Minibinder against a CPBP family intramembrane metalloprotease

The target is a CPBP family intramembrane metalloprotease from Bacteria, and the sequence shown may be one domain of it. Enzymes of this kind sit in the membrane and cut proteins with the help of a metal ion.

Target sequence: MVIFTPIIEELLFRHLIIHELGKKLTYGLMYIVSIVGFTYFHCTDAVSPFEAGPYFIAAVVFVIGYHFSHRNLAVPIALHMITNLIAF

Starting design, a minibinder of 92 residues: SEAEKEFLLRYLDRQEEAAKRELARAERMANRVIDELYEFLLGSLGPDSPDDLKFAADWKRTAKDLINAAVEASKAGQAEFFRELRRIVRAN

A model of the two together, with the target as the first chain:
């Protein structure tokens, strides 16, 4: 059971990119960078653009959770852990 | 039954090794993303601005330290998780 990789990935893609880089750059741009980056790095071995779909959807869900919780990192971590338990 | 315990303990060993590989992959991905975003920041924020250079360097340092701390904490928590599961299997 992979519980701990969501902590690392959300720390990177939500806190470090959206929250910390958003302070200097535009938060809206950093949301896009976060979603595209998450999708891209999970699909580096992909042979088809259709393999990117689930990762893109997951990234959007995690960002939505992060945004509407007022950037509470626990929310996207929990959502990510739940997604992994369902075994995407 | 001892046969069932041995099967479960071997299963847990395989699952722990898979979890170690996944954590190592996450660590490599995080470091690569940090390095690439740092280079992007240097190009986008203007390398001739001392304040922007300091921001990029501070962000990279903080990011690396935080990711390394999270990885080490995750390794410890993961080892404890599998140790407890083995204890439960051996006790039942």
């Amino acid at each position: 059971m992979v519980i701990f990789t969501p902590i690392i990935e959300e720390l990177l893609f939500r806190h470090l990119i959206i929250h910390e880089l958003g302070k200097k750059l535009t938060y809206g741009l950093m949301y896009i960078v976060s979603i595209v980056g998450f999708t891209y790095f999970h699909c580096t071995d992909a042979v088809s653009p259709f393999e990117a779909g689930p990762y893109f959807i997951a990234a959007v869900v995690f960002v939505i959770g992060y945004h509407f919780s007022h950037r509470n990192l626990a929310v996207p971590i929990a959502l990510h852990m739940i997604t992994n338990l369902i075994a995407f | 039954s001892e046969a069932e315990k041995e099967f479960l303990l071997r299963y847990l060993d395989r699952q722990e090794e898979a979890a170690k590989r996944e954590l190592a992959r996450a660590e490599r991905m995080a470091n690569r993303v940090i390095d690439e975003l740092y280079e992007f920041l240097l190009g986008s924020l203007g390398p001739d601005s001392p304040d922007d250079l300091k921001f990029a360097a501070d962000w990279k340092r903080t990011a690396k330290d935080l990711i390394n701390a999270a990885v080490e904490a995750s390794k410890a928590g993961q080892a404890e998780f599998f140790r407890e599961l083995r204890r439960i299997v051996r006790a039942n």

Structures and outcomes alike are computed: they reflect how good the interface looks to a model, and no experiment stands behind them.

The starting design lays two helices against the target. Along helix 1, Ala26 sits against target Thr5, and Met29 against target Glu9, Phe13 and Phe41. Arg32 and Val33 also meet target Phe41, and Val33 touches target Leu12. Leu37, Leu41 and Leu45 then follow target Ile17, Leu21 and Lys24 in turn. Helix 2 runs back the other way. Asp52 forms a salt bridge with target Lys24, and Phe55 covers target Leu21 and Lys24. Trp59 rests on target Leu16 and Leu21, and its side chain hydrogen-bonds to the backbone of Leu16. Ala63, Leu66 and Ile67 lie over target Leu11 and Leu16, Val71 meets target Ile8, Ser74 and Gln78 meet target Phe4, and Phe81 reaches target Met1. The surface is mostly hydrophobic, with a few charges around it.

Each round applies its mutations together to the running best, so a result belongs to the whole set unless another variant separates them.

Round 1. The mutations are glutamate 22 to arginine, isoleucine 67 to leucine and serine 74 to arginine. The modelled interaction gets much weaker, and the running best stays. There, Glu22 on helix 1 only grazes target Val2 and Thr5, Ile67 in helix 2 lies on target Leu11 and Leu16, and Ser74 touches target Phe4. The model finds no dependable placement for the variant, so its new contacts can't be read. Arginine 74 would bring a large charge to an uncharged aromatic ring, which may be part of the trouble.

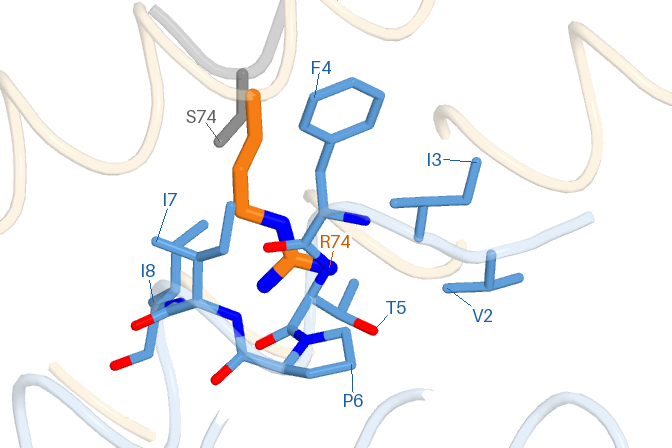
Serine 74 to arginine near target Val2, Ile3, Phe4, Thr5, Pro6, Ile7 and Ile8, laid onto the earlier design's pose; old side chain gray, new one orange, target residues blue. Here and below, any dashes link polar atoms that lie close in one sampled model; only those that persist from model to model count as bonds in the text.

Round 2. Glutamate 36 becomes lysine, leucine 45 becomes isoleucine and phenylalanine 82 becomes leucine. The variant scores below the running best and is dropped. On helix 1, Glu36 had a light touch on target Phe41, and Lys36 has no steady contact. Ile45 loses the hold that Leu45 had on target Lys24. Near the end of helix 2, Leu82 settles on target Met1, which Phe82 only brushed, and Ala26 adds target Ile8. The losses on helix 1 may outweigh these gains.

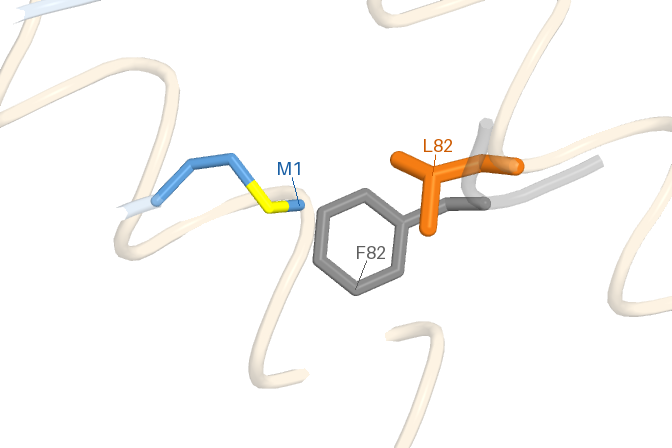
Phenylalanine 82 to leucine, with target Met1.

Round 3. Methionine 29 to phenylalanine, isoleucine 67 to arginine and alanine 70 to valine are tried together. This set is predicted to be harmful, and the running best is unchanged. Phe29 keeps target Glu9, Phe13 and Phe41 and adds His42. Val70 sits firmly on target Ile7 and Ile8, where Ala70 made only light contact with Ile8 and Leu11. Arg67, however, trades target Leu11 and Leu16 for Ile8. Elsewhere, Arg32 gains a hydrogen bond and packing with target Thr44, and Val33 gains Phe13, while Val71 loses Ile8 and Gln78 loses Phe4. A charged arginine among aliphatic side chains is a plausible weak point.

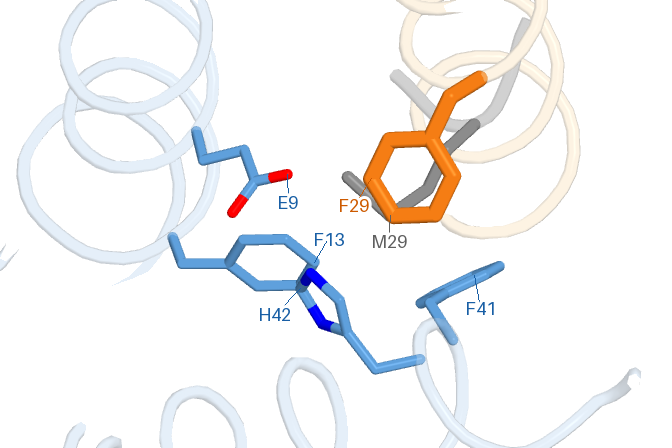
Methionine 29 to phenylalanine, with target Glu9, Phe13, Phe41 and His42.

Round 4. Alanine 26 to valine, serine 44 to valine and tryptophan 59 to phenylalanine make up this round. The variant scores above the running best and replaces it. Val26 holds target Thr5 as Ala26 did and adds Ile8. Val44, near the end of helix 1, brushes target Leu25, where Ser44 had no steady contact. Phe59 gives up the hydrogen bond to the Leu16 backbone but still rests on target Leu16 and Leu21. Around them, Leu37 gains target Leu21, Phe40 gains Leu25 and Gln78 gains Met1, while Val71 lets go of Ile8. The extra hydrophobic surface of valine 26 probably suits Ile8, though the round doesn't isolate it.

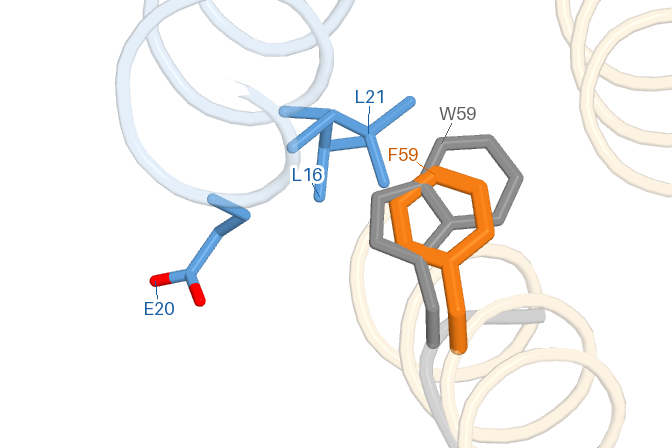
Tryptophan 59 to phenylalanine, with target Leu16, Glu20 and Leu21.

Round 5. Glutamate 2 is changed to proline, serine 74 to valine and phenylalanine 81 to tyrosine. Together they are predicted to be advantageous, and they are carried forward. Residue 2, at the start of the chain, has no steady target contact before or after. Val74 keeps target Phe4 and adds Ile8, and Val71 regains Ile8 beside it. Tyr81 moves from target Met1 to Phe4. A nonpolar valine is likely a better match than serine for this greasy patch, but the gain is shared by the set.

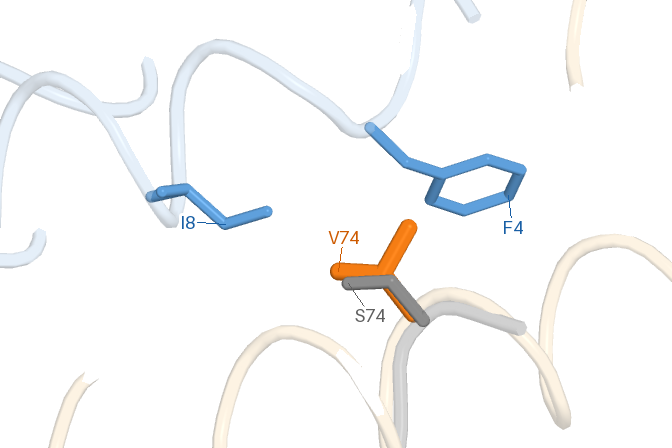
Serine 74 to valine, with target Phe4 and Ile8.

Round 6. The changes are glutamate 36 to arginine, phenylalanine 55 to leucine and phenylalanine 82 to glutamine. The variant scores far below the running best, which stays. Arg36 grazes target Phe41 just as Glu36 did, and residue 82 lacks a steady contact either way. At the start of helix 2, Leu55 keeps target Lys24 but loses Leu21. The damage spreads around that end: Phe40 loses target Leu25, Leu45 loses Lys24, and the salt bridge from Asp52 to Lys24 disappears. Leucine is smaller than phenylalanine and probably covers too little here.

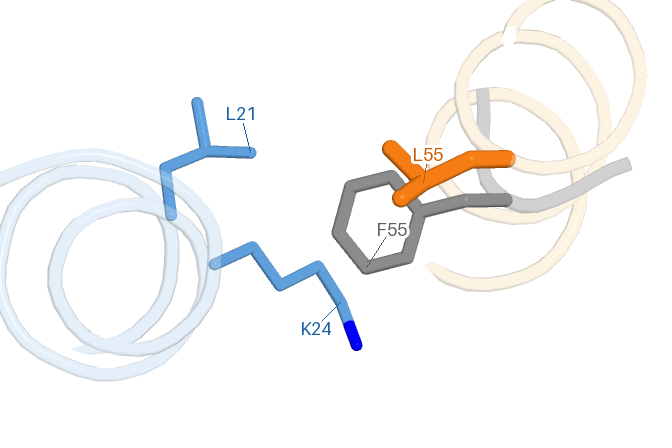
Phenylalanine 55 to leucine, with target Leu21 and Lys24.

Round 7. Leucine 23 becomes histidine, arginine 32 becomes lysine and leucine 41 becomes arginine, all on helix 1. The set is predicted to be strongly damaging and goes no further. His23 sits more firmly on target Thr5 than Leu23, which only skimmed Thr5 and Ile8. Lys32 loses target Phe41, and Arg41 loses Leu21. Gln15 gains a side-chain hydrogen bond to the backbone of target Met1, but Phe40 and Leu45 lose Leu25 and Lys24. A charge at 41, facing a leucine, is a likely contributor.

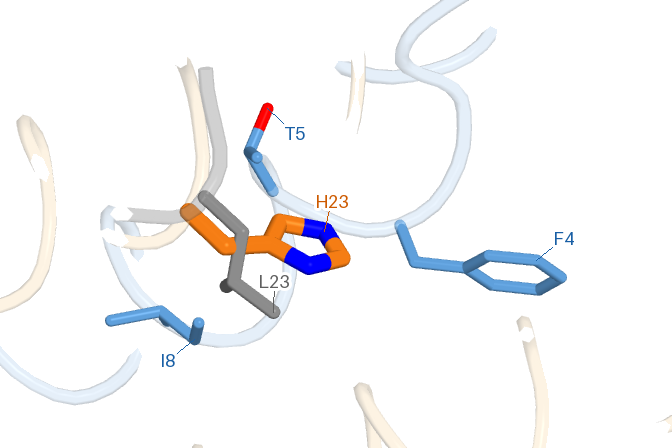
Leucine 23 to histidine, with target Phe4, Thr5 and Ile8.

Round 8. This time glutamate 22 goes to alanine, alanine 63 to arginine and alanine 70 to valine. The modelled interaction gets weaker, so the running best holds. Arg63, midway along helix 2, stays on target Leu16 and adds a salt bridge with Glu20. Ala22 lightly touches target Val2 and Thr5, where Glu22 touched Thr5 alone, and Val70 rests on Leu11. Met29 gains target Glu9 and Val44 gains Leu25. Against that, Phe59, Leu66 and Ile67 all lose target Leu16. The bulk of arginine 63 may crowd its neighbours off that leucine.

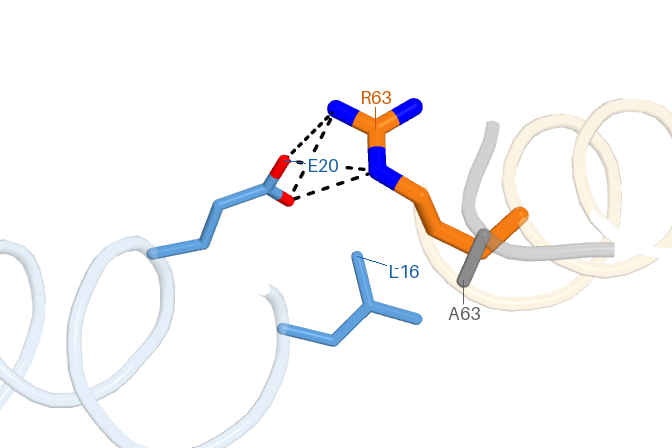
Alanine 63 to arginine, with target Leu16 and Glu20.

Round 9. Leucine 37 to glycine, phenylalanine 55 to tryptophan and tyrosine 81 to methionine are combined. The result scores below the running best and is set aside. Trp55 keeps both target Leu21 and Lys24, and Met81 holds Phe4 while adding Met1. Gly37 leaves a gap where Leu37 met target Ile17 and Leu21. Phe59 gains target Glu20, but Met29 loses Phe13, Phe40 loses Leu25 and Val71 loses Ile8. The clearest suspect is glycine, which has no side chain to fill the space.

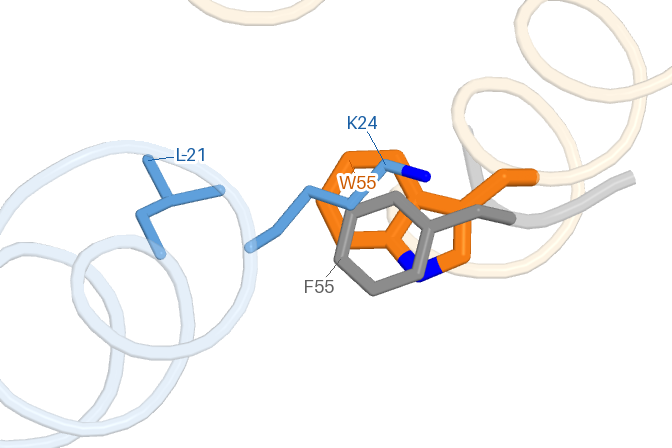
Phenylalanine 55 to tryptophan, with target Leu21 and Lys24.

Round 10. Leucine 41 to tryptophan, phenylalanine 55 to tyrosine and valine 74 to tyrosine are introduced together. They are predicted to be very harmful, and the running best is kept. Before the change, Leu41 rests on target Leu21, Phe55 on Leu21 and Lys24, and Val74 on Phe4 and Ile8. The variant has no trustworthy placement, so nothing can be said about its new contacts. Tryptophan 41 and tyrosine 74 are both much larger than what they replace, and may simply not fit.

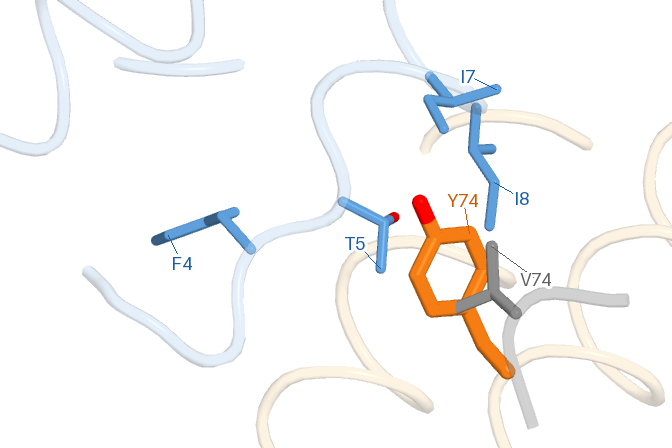
Valine 74 to tyrosine, with target Phe4, Thr5, Ile7 and Ile8.

Round 11. Here alanine 30 becomes threonine, leucine 37 becomes glutamate and aspartate 52 becomes asparagine. The variant scores level with the running best; the set looks tolerated but isn't adopted. Thr30 packs against target Leu12 and Phe41, where Ala30 only skimmed Ile8 and Leu12. Glu37 keeps target Ile17 and loses Leu21. Asn52, without a charge, can only graze Lys24, so the salt bridge is gone. Val44 and Leu45 gain target Leu25, Ile67 gains Ile8, and Met29 loses Phe13. Gains and losses may roughly cancel.

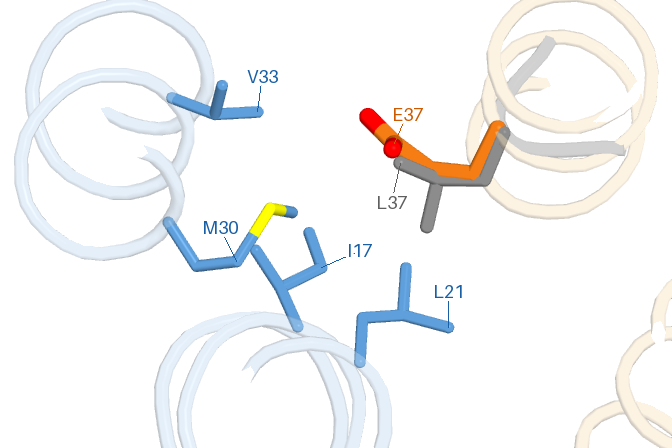
Leucine 37 to glutamate, with target Ile17, Leu21, Met30 and Val33.

Round 12. Alanine 30 to leucine, valine 33 to tyrosine and valine 71 to phenylalanine are the mutations. The modelled interaction gets far weaker, and the design to beat is unchanged. In it, Ala30 lightly touches target Ile8 and Leu12, Val33 sits on Leu12 and Phe41, and Val71 meets Ile8. The model can't place this variant reliably. All three changes add bulk along the contact face, which may leave too little room.

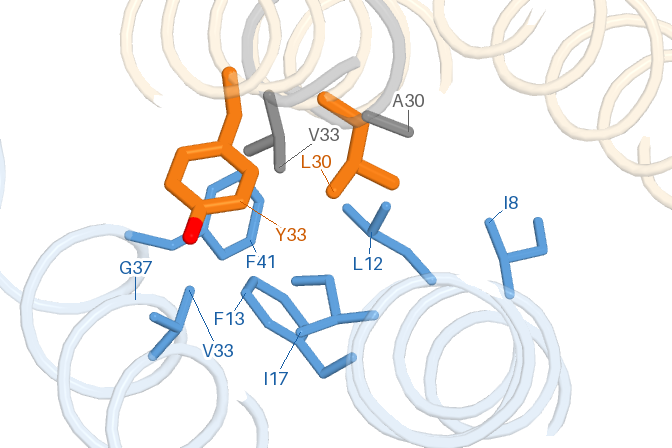
Valine 33 to tyrosine and alanine 30 to leucine, with target Ile8, Leu12, Phe13, Ile17, Val33, Gly37 and Phe41.

Round 13. Valine 26 returns to alanine, leucine 37 goes to phenylalanine and phenylalanine 55 to tyrosine. The variant scores far below the running best and is discarded. Ala26 still meets target Thr5 and Ile8. Phe37 keeps target Ile17 and Leu21 and adds the target's own Val33. Tyr55 holds Lys24 but loses Leu21. Met29 gains target Glu9, Ile67 gains Leu11 and Val74 gains Ile7, while Phe40 loses Leu25 and Leu66 loses Leu16. These contacts don't account for so large a drop.

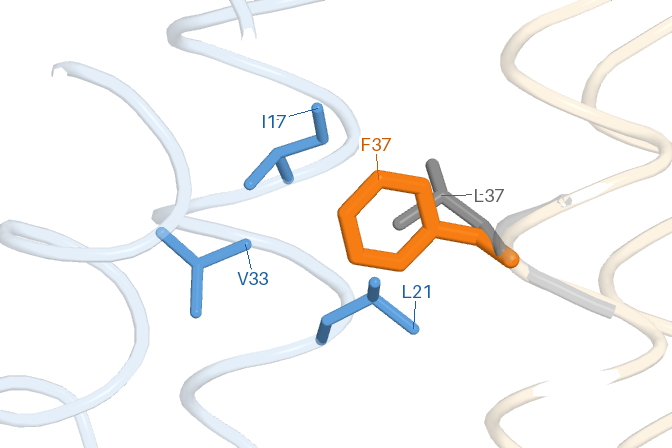
Leucine 37 to phenylalanine, with target Ile17, Leu21 and Val33.

Round 14. The set is glutamate 36 to leucine, threonine 62 to asparagine and alanine 79 to proline. It is predicted to be helpful and becomes the running best. Leu36 packs against target Phe41, which Glu36 only brushed. Residues 62 and 79, both on helix 2, have no steady target contact before or after. Elsewhere, Glu22 firms up on target Thr5, Arg25 forms a salt bridge with Glu9 and Met29 gains Leu12, while Val74 loses Ile8. A hydrophobic side chain beside Phe41 is the likeliest source of the gain.

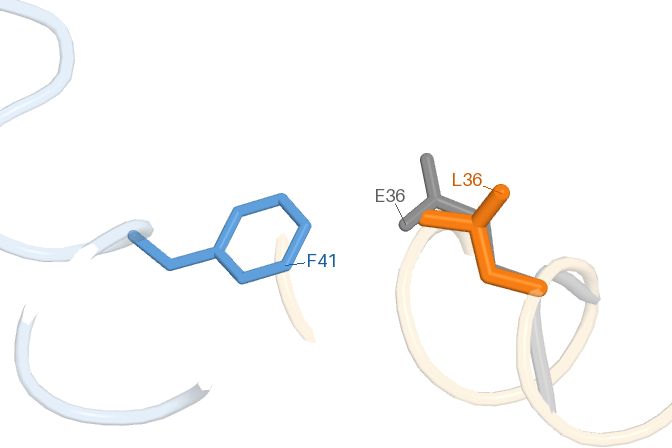
Glutamate 36 to leucine, with target Phe41.

Round 15. Glutamate 22 to glutamine, leucine 23 to isoleucine and leucine 66 to glutamate come next. The variant scores below the running best. Glu22 packs on target Val2 and Thr5 with its negative charge close to Glu9; Gln22 removes that clash of charge but only grazes Met1, Val2 and Thr5. Ile23 touches Thr5 more lightly than Leu23. Glu66 barely meets target Leu11, His15 and Leu16, where Leu66 sat firmly on both leucines. Ile67 gains Leu11 and Leu12 but loses Ile8, Val74 gains Ile8, and the bridge from Arg25 to Glu9 is lost. A charge at 66, against leucines, probably costs something.

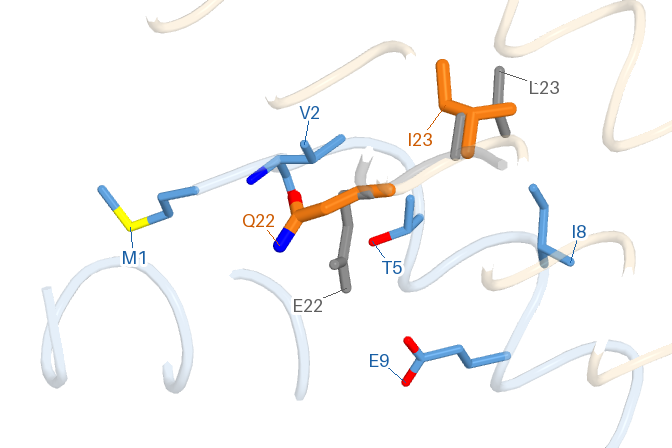
Glutamate 22 to glutamine and leucine 23 to isoleucine, with target Met1, Val2, Thr5, Ile8 and Glu9.

Round 16. Leucine 23 changes to glutamine, arginine 25 to lysine and valine 33 to isoleucine. This is predicted to be severely damaging, and the running best remains. Gln23 has only a light touch on target Thr5. Lys25 swaps its salt bridge from target Glu9 to Asp45. Ile33 keeps Leu12 and Phe41 and adds Phe13. Val26 trades target Glu9 for Phe41, Met29 trades Leu12 and Phe13 for Thr44, and Val74 gains Ile8. The shifts suggest that helix 1 sits differently, but they don't fully explain the size of the fall.

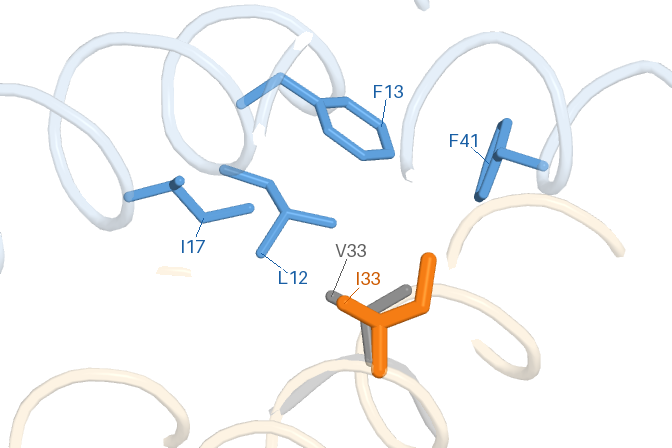
Valine 33 to isoleucine, with target Leu12, Phe13, Ile17 and Phe41.

Round 17. Leucine 41 to methionine, phenylalanine 59 to valine and leucine 66 to isoleucine are made together. The modelled interaction gets much weaker, and the set is rejected. Met41 still rests on target Leu21. Val59 only skims Leu16 and Leu21, both of which Phe59 covered. Ile66 keeps Leu11 but loses Leu16, as does Ile67; Leu37 gains Leu16, and Met29 loses Leu12. Valine's smaller size probably leaves the Leu16 and Leu21 surface poorly covered.

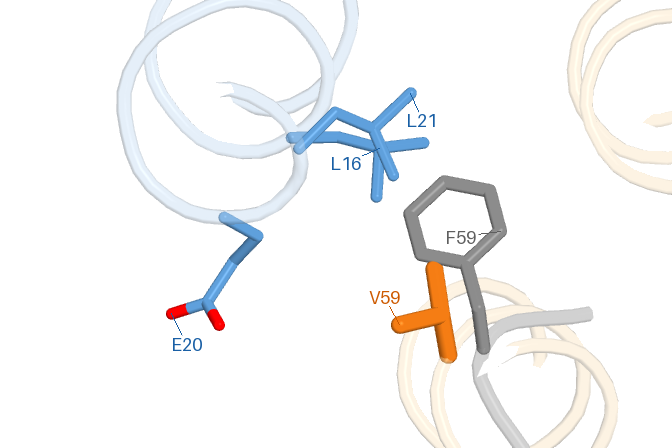
Phenylalanine 59 to valine, with target Leu16, Glu20 and Leu21.

Round 18. Valine 26 to alanine, leucine 36 to glutamate and tyrosine 81 to phenylalanine each restore a starting residue. The variant scores below the running best, which stands. Ala26 keeps target Thr5 and Ile8 but loses Glu9. Glu36 falls back to a light touch on Phe41, and Phe81 keeps Phe4 but loses Ile3. Met29 gains Glu9, while Glu22 loses Val2 and Thr5 along with its nearness to Glu9. Less hydrophobic contact at 26 and 36 is a reasonable explanation, though the three reversals aren't separated.

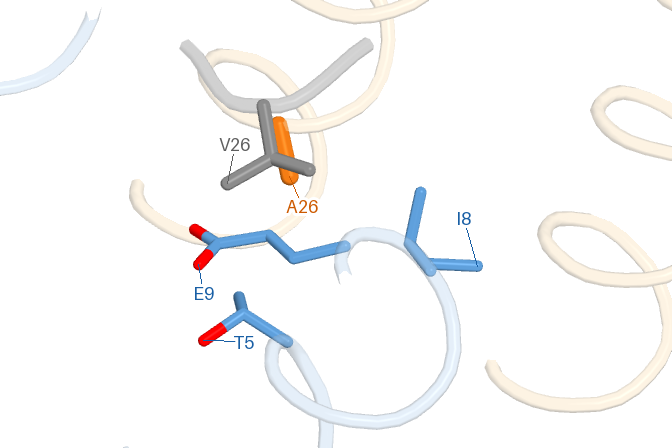
Valine 26 to alanine, with target Thr5, Ile8 and Glu9.

The overall best is the design adopted in round 14, predicted to be far above the starting design, with an interface the model places confidently.

Final design: SPAEKEFLLRYLDRQEEAAKRELARVERMANRVIDLLYEFLLGVLGPDSPDDLKFAADFKRNAKDLINAAVEAVKAGQPEYFRELRRIVRAN

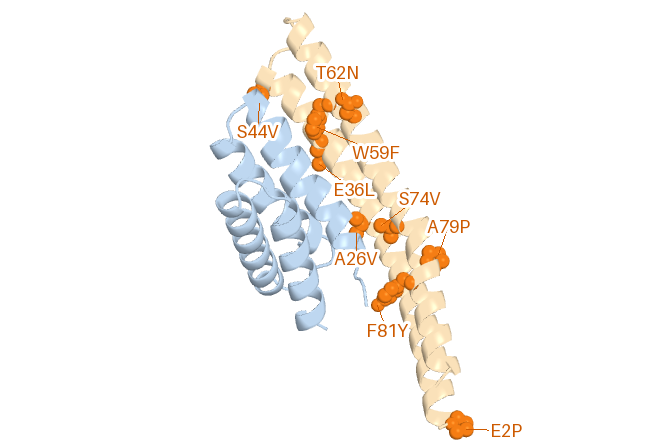
The whole final complex, with the target pale blue, the binder pale orange and the side chains that differ from the start shown as orange spheres.

What this target wants from a binder

The predictions favor two helices that keep a continuous hydrophobic face on the target. On helix 1, valine at 26 and leucine at 36 belong to adopted sets, and sets that reverse them score lower. Leu41 and Val33 are best left alone: every set that changes them loses, even when the replacement is hydrophobic. On helix 2, an aromatic residue at 59 suits target Leu16 and Leu21, and phenylalanine serves without tryptophan's hydrogen bond. Phe55 appears in no improved set once changed, whether to leucine, tryptophan or tyrosine. Leu66 and Ile67 look best as they are, valine fits at 74 near target Phe4, and tyrosine is the favored choice at 81.

Polar contacts seem secondary. The salt bridge from Asp52 to target Lys24 can go without a net loss in one combination, which also tolerates glutamate at 37. Arg25 facing target Glu9 is worth keeping, though only lysine has been tried there. A new salt bridge at 63 doesn't rescue its set.

What to avoid, with the caution that mutations came in groups, is charge at 41, 66, 67 or 74, bulky aromatics at 33, 41 or 74, and glycine at 37. Changes at 2, 62 and 79 touch nothing on the target, so they teach little about binding.